The target was a phage abortive infection protein from Mucilaginibacter. Its binding site was largely helical, with a few loop residues, and mixed hydrophobic side chains with polar and charged ones.

Target sequence: MESNQIAWLTSLAGLAGALLTQLMTGLFSYVNDRRKQQLDLQKDYRNKRTEIGENFYFMNGELMAMIKKNIAYWHTRLDYRSDAALNFLRQEMDRLDAYQTKLHNENWKYNLIGIYFDTPYDFGEMLEDNKRSHELYLKVLDQSDIIRRTLPQERDDLYPEYQAALKRLCEHYQLIYEKMGTNMKAVKSALVAGFEL

Starting nanobody sequence: QVQLVETGGGLVQPGGSLRLSCTASGFTVSSYVMNWVRQAPGKGLEWLSGINHKSGFIYYVDSVKGRFTISRDNAKNTLYLQMNSLQPDDTAVYFCARIQFIPGKGGDAEIYWGQGTQVTVSS

Predicted starting complex, target first:
Amino acid sequence: MESNQIAWLTSLAGLAGALLTQLMTGLFSYVNDRRKQQLDLQKDYRNKRTEIGENFYFMNGELMAMIKKNIAYWHTRLDYRSDAALNFLRQEMDRLDAYQTKLHNENWKYNLIGIYFDTPYDFGEMLEDNKRSHELYLKVLDQSDIIRRTLPQERDDLYPEYQAALKRLCEHYQLIYEKMGTNMKAVKSALVAGFEL
Amino acid sequence: QVQLVETGGGLVQPGGSLRLSCTASGFTVSSYVMNWVRQAPGKGLEWLSGINHKSGFIYYVDSVKGRFTISRDNAKNTLYLQMNSLQPDDTAVYFCARIQFIPGKGGDAEIYWGQGTQVTVSS
């Protein structure tokens, strides 16, 4: 081989080596960048999941306590036929309905629970049950208003329908309370397991 | 093998619209919680929208609510993000992600995601 041919072949080998090195460097950089993105994605997810789970645990627990308290009020006053009982029960129903409506409409972290946790009582079911709660609440209010507009000596015949409406509302909220309890257990277990990892 | 491929990105003027597609293979989209996530240049990850597999419940973060719409087509095994009223702040790489809850491990999930599609909003 002539010395010019040897020098030219040596230059081609050097260029090929440089191209291979550049390709390997690019591949390593791509793999490292992708791995870092995956780790960042998992870390961000875990952080948001913990935040969402803790918010749900507190807010769902607070709503459950309000529901349980209201069930007790309705149960102990079901047979009362006084304006004081009507007013008290109305005020407590109004507070519960307003809180539930505000939580559902305004607390986006509460609404995200089904995205971050596998909850037995799905958010779609919660929405349908909340609509039913409001319908039953309005029926109780309607019966309470009829009684209040009626002469006191004529009210006794109206109480059975009011009491039946109140009992239906109570039974509905008892079912909701039990279903919300299954979600509390699921979220608590998931949060505890996350700390052990 | 699980694979997610995002398409539909591109260059668009402010106020324009794009529809992103996420075609899945190796699993059925309707069986998992699916999300759209974006990463703007030099910024962290932002979880934008998701759809729950049980009830089909959908969420959006406030910054995209009313402008973006998540949906899925079970026949095509594809997740979509319709993006309307796009602004320069929407410029990012967009990813779809599948969340798989780990049974018996309550606290963990596996996240599968694609390579992303670039969306650029500029005049």

Residues are numbered sequentially along each chain, not by an antibody convention. All structures and binding effects described here were computed, not measured. Each step modified the baseline, meaning the best design so far.

## Step 1: Positions 57 and 59

The first substitutions were F to L at position 57 and Y to M at position 59, both in CDR2. F57 had rested against target N111 and F123, and Y59 against target L112 and I115. Under these changes, the predicted interface became much weaker, and the baseline stood. No reliable binding arrangement emerged. Disturbed packing was a plausible cause, although neither substitution was isolated.

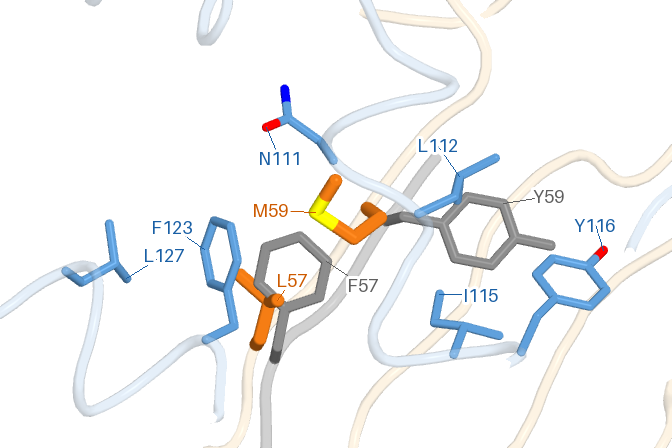
F to L at position 57 and Y to M at position 59 near target L112, I115 and F123, with old side chains gray, new ones orange and target residues blue. Each close-up shows one of several predicted models, with close polar atoms joined by dashes; the discussion ignores those that don't recur across predictions.

## Step 2: Position 111

In CDR3, I to L at position 111 replaced a residue that contacted target L41, Q42 and Y45 and made a backbone hydrogen bond to Q38. Following this substitution, the nanobody was expected to bind about as tightly as the baseline, which was retained. Leucine kept the packing partners but lost the hydrogen bond, suggesting that either isomer suited this surface.

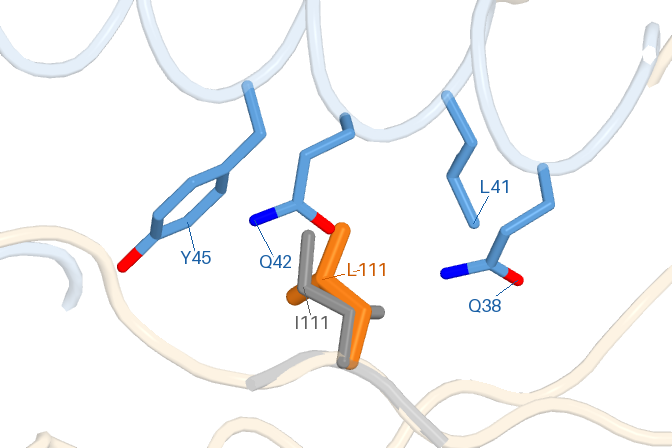
I to L at position 111, beside target Q38, L41, Q42 and Y45.

## Step 3: Positions 52 and 108

This step combined N to K at position 52 with D to Q at position 108. N52, in CDR2, had hydrogen-bonded to the backbone of target G114, while D108, in CDR3, lay against target L197. Incorporating the pair sharply reduced predicted affinity, and it was discarded. The nanobody could not be placed with confidence. A long, charged lysine may have been unable to replace asparagine so near the target backbone, but position 108 could also have contributed.

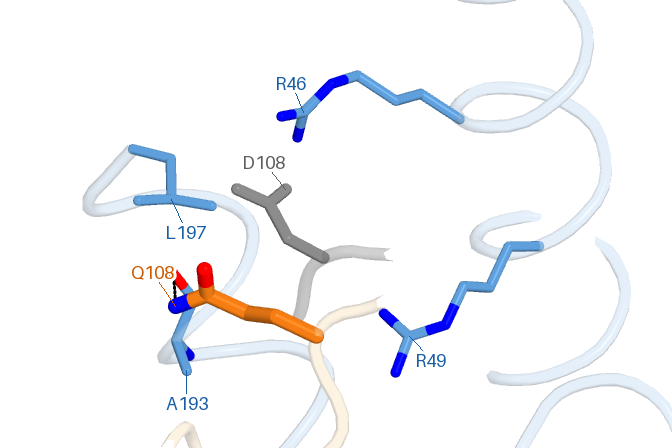
D to Q at position 108, with target R46, R49 and L197.

## Step 4: Positions 100 and 103

Next came Q to R at position 100 and P to K at position 103, CDR3 sites with no persistent target contact. According to the model, these substitutions strengthened the interface, and both entered the baseline. Neither new residue engaged the target steadily, so contacts did not explain the gain. Added positive charge or altered loop flexibility might have helped.

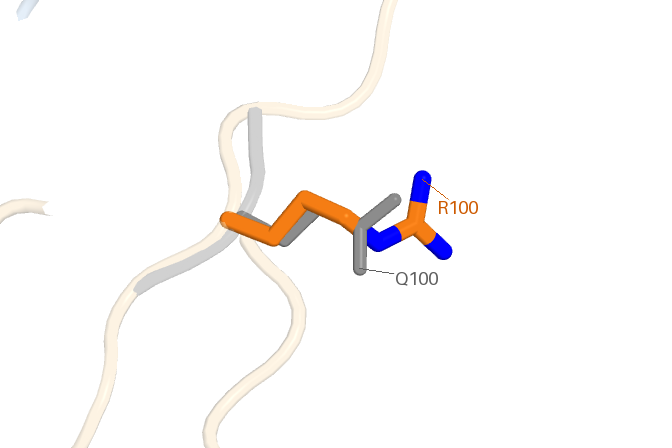
Q to R at position 100, with no target residue near enough to show.

## Step 5: Positions 33 and 55

The substitutions were V to I at position 33, in CDR1, and S to G at position 55, in CDR2. V33 had touched target I115, and S55 had hydrogen-bonded to target D122. Under this pair, the modelled interface became far weaker, and neither was kept. No dependable complex was obtained. Crowding by the larger isoleucine and loss of the serine hydroxyl were both possible causes.

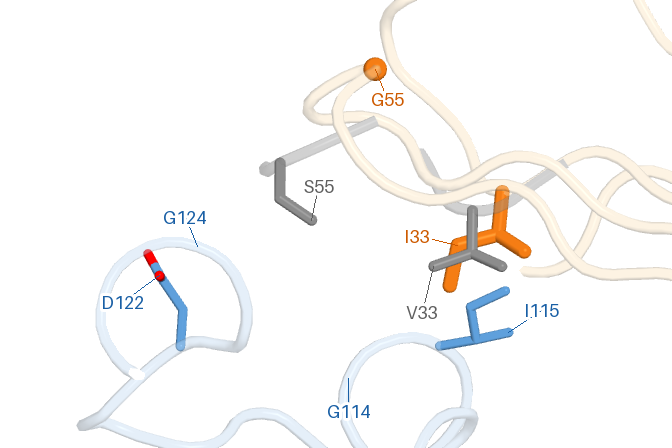
V to I at position 33 and S to G at position 55, near target I115 and D122.

## Step 6: Position 55

S to N at position 55 changed only the hydrogen-bond partner of target D122. Following it, the nanobody was predicted to bind much less tightly, so serine stayed. The new contacts could not be assigned. Asparagine can also donate hydrogen bonds, so the difficulty may have been fitting its larger side chain into this particular baseline.

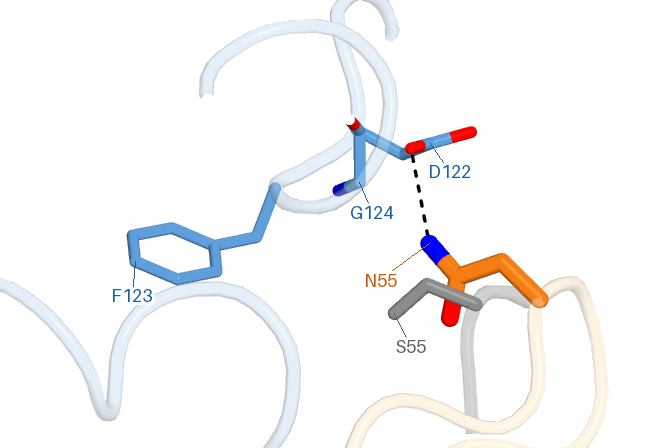
S to N at position 55, beside target D122, F123 and G124.

## Step 7: Positions 57 and 104

F to L at position 57 was now paired with G to Y at position 104. F57 had contacted target N111 and F123, whereas G104, in CDR3, had no regular partner. Incorporating both greatly lowered computed affinity, leaving the baseline unchanged. The bound geometry was uncertain. The parallel with step 1 cast suspicion on the short, branched leucine, although it was never tested alone.

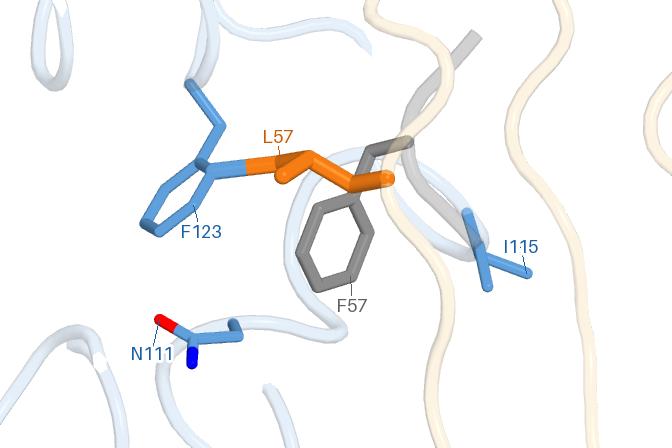
F to L at position 57, with target N111, I115 and F123.

## Step 8: Positions 55 and 107

This step made S to Y at position 55 and G to T at position 107. S55 had hydrogen-bonded to target D122, and the backbone of G107, in CDR3, to target R49. The model indicated a greatly weakened interface, and the pair was dropped. Without a trustworthy structure, crowding at either formerly small residue remained a conjecture.

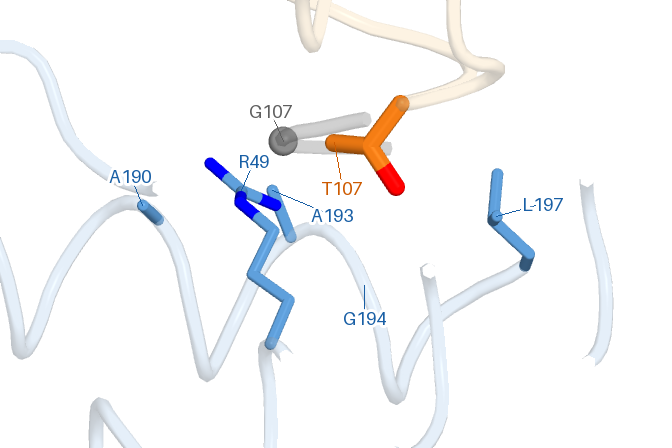
G to T at position 107, near target R49, G194 and L197.

## Step 9: Position 55

S to A at position 55 removed the hydroxyl from the residue bonded to target D122. Under this substitution, the predicted interface became much weaker, and serine was again retained. No convincing placement was found, but so small a chemical change suggested that this baseline relied on the hydrogen bond.

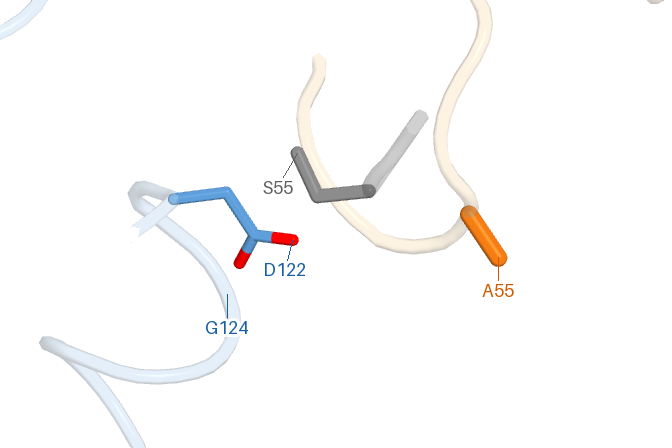
S to A at position 55, beside target D122 and G124.

## Step 10: Positions 109 and 111

In CDR3, A to V at position 109 accompanied I to L at position 111. A109 had touched target Y45 and made a backbone hydrogen bond to Q42. I111 had lain against target L41, Q42 and Y45, with its backbone bonded to Q38. Following these substitutions, the nanobody was expected to bind more tightly, and it became the baseline.

V109 preserved its backbone bond and packed against target Q42, Y45 and R46. L111 lost its bond and settled against target Q38, L41 and Q42. Elsewhere, binder Q39 and L45 gained packing with target Q37, and binder F101 with target R49. Binder L45 lost contact with target D40, and binder W47 with target L41 and D44. Since leucine alone had made little difference on an earlier baseline, valine's fuller coverage of the helix was the likelier source of the gain.

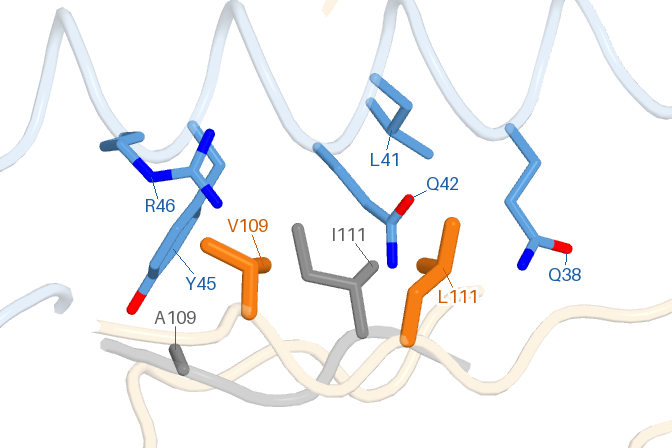
A to V at position 109 and I to L at position 111, against target Q38, L41, Q42, Y45 and R46.

## Step 11: Positions 57 and 59

The substitutions were F to M at position 57 and Y to M at position 59. In this baseline, F57 contacted target N111 and F123, and Y59 contacted target W108 and L112. Incorporating the methionines scarcely altered predicted affinity, and they were not adopted. M57 reached target F123 and L127, while M59 met target L112 and I115. Flexible hydrophobic chains could apparently stand in for the rings here.

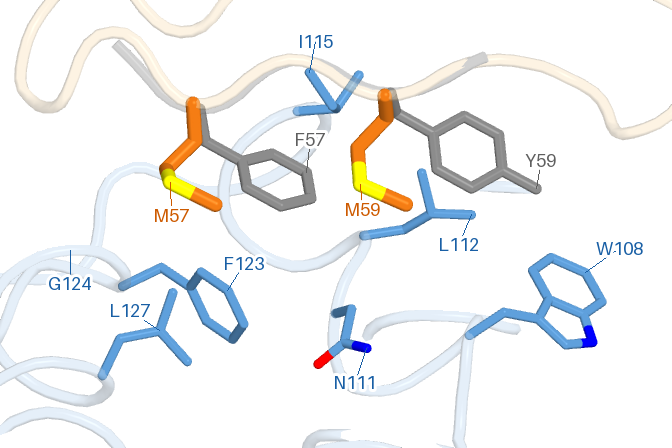
F to M at position 57 and Y to M at position 59, with target L112, I115, F123 and L127.

## Step 12: Position 31

S to D at position 31 put a negative charge at a CDR1 site lacking stable target contacts. In the model, interface strength stayed about the same, and the baseline was kept. Aspartate likewise found no lasting partner, which probably explained the tolerance.

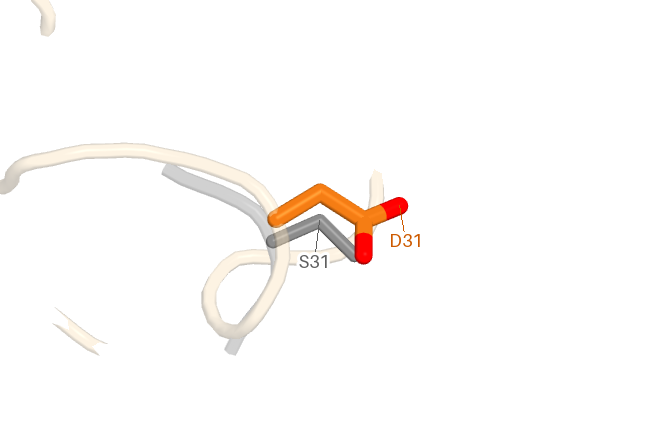
S to D at position 31, with no target residue close enough to draw.

## Step 13: Positions 55 and 100

S to N at position 55 was combined with the reversion R to Q at position 100. By now S55 only grazed target D122 and G124, and R100 brushed target Y45. Following both changes, the nanobody was predicted to bind about as tightly as the baseline, which remained in place.

N55 packed against target D122 and hydrogen-bonded to it, while Q100 still only brushed Y45. Binder W113 gained contact with target L41, and binder G107 lost a backbone bond to target R46. The contrast with step 6 suggested that tolerance of asparagine depended on context, whether the step 10 substitutions or the accompanying reversion.

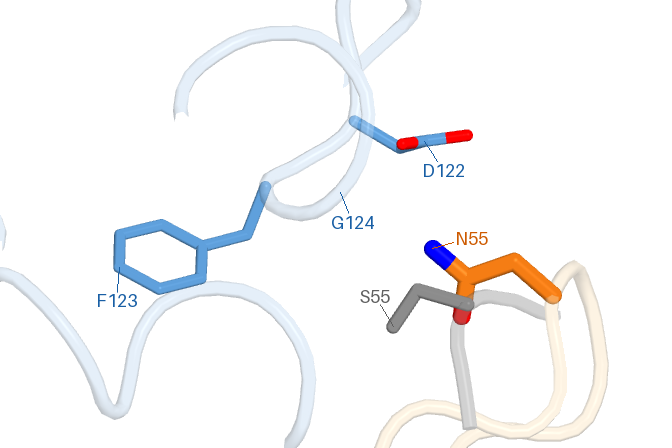
S to N at position 55, near target D122, F123 and G124.

## Step 14: Positions 99 and 100

This step introduced I to M at position 99 and R to S at position 100, in CDR3. I99 had packed against target L41 and Y45, with R100 at the margin of Y45. Incorporating the pair cut computed affinity severely, and it was set aside. No reliable structure resulted. Losing isoleucine's compact fit was a reasonable explanation, but an effect of serine on the loop could not be excluded.

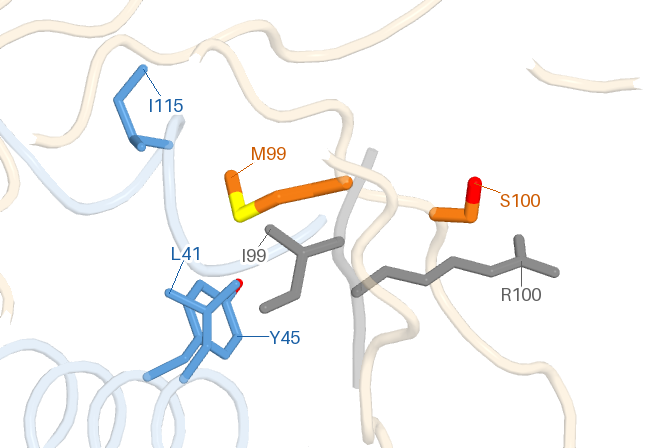
I to M at position 99 and R to S at position 100, with target L41, Y45 and I115.

## Step 15: Position 58

I to T at position 58 altered a CDR2 residue with no sustained target contact. The model indicated a stronger interface, and threonine was carried forward. T58 had no steady partner either. However, binder W47 gained packing with target I115, binder F57 reached target L127, and binder K54 bonded to the backbone of target T119, while binder Q39 lost its packing with target Q37. The smaller, polar residue may have helped indirectly by letting its neighbours settle.

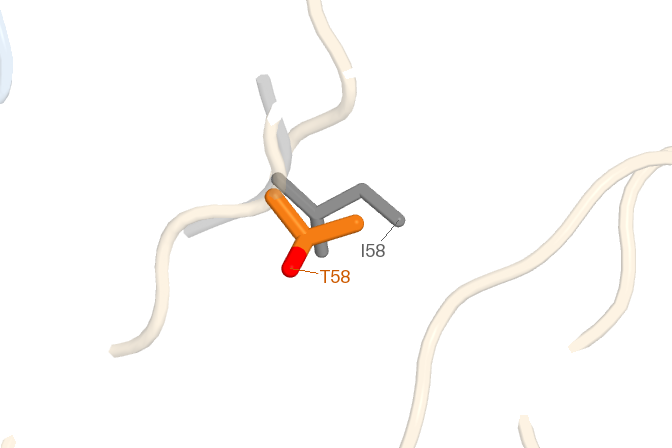
I to T at position 58, with no target residue within drawing range.

## The resulting design

The best design came from step 15 and was predicted to bind far better than the start, with a confidently modelled interface. It carried T58, R100, K103, V109 and L111.

Final sequence: QVQLVETGGGLVQPGGSLRLSCTASGFTVSSYVMNWVRQAPGKGLEWLSGINHKSGFTYYVDSVKGRFTISRDNAKNTLYLQMNSLQPDDTAVYFCARIRFIKGKGGDVELYWGQGTQVTVSS

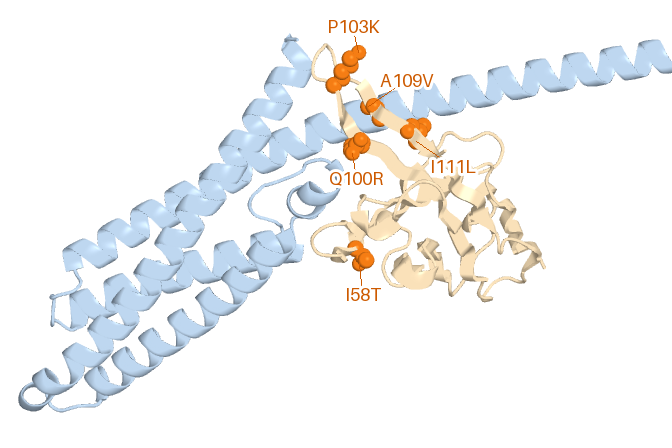
The final complex, with the target pale blue, the nanobody pale orange and side chains differing from the start as orange spheres.

The predictions favored branched hydrophobic residues at binder positions 99, 109 and 111, along the target helix from Q38 to R46. Framework Q39, L45 and W113 extended this surface around target Q37, and binder F101 met target R49 and G194. Another patch, including target L112, I115, F123 and L127, was covered by binder V33, W47, F57 and Y59. Positions 57 and 59 accepted aromatic rings or paired methionines.

Polar contacts came from binder N52, bonded to the backbone of target G114, and binder K54, which formed a salt bridge with target D118. Away from direct contact, the predictions favored threonine at 58 and the pairing of R100 with K103. Serine was the safest choice at 55, where alanine was disfavored and asparagine depended on context. Designs containing I33, K52, L57, M99 or T107 were also disfavored, although each of these was tested only alongside another substitution.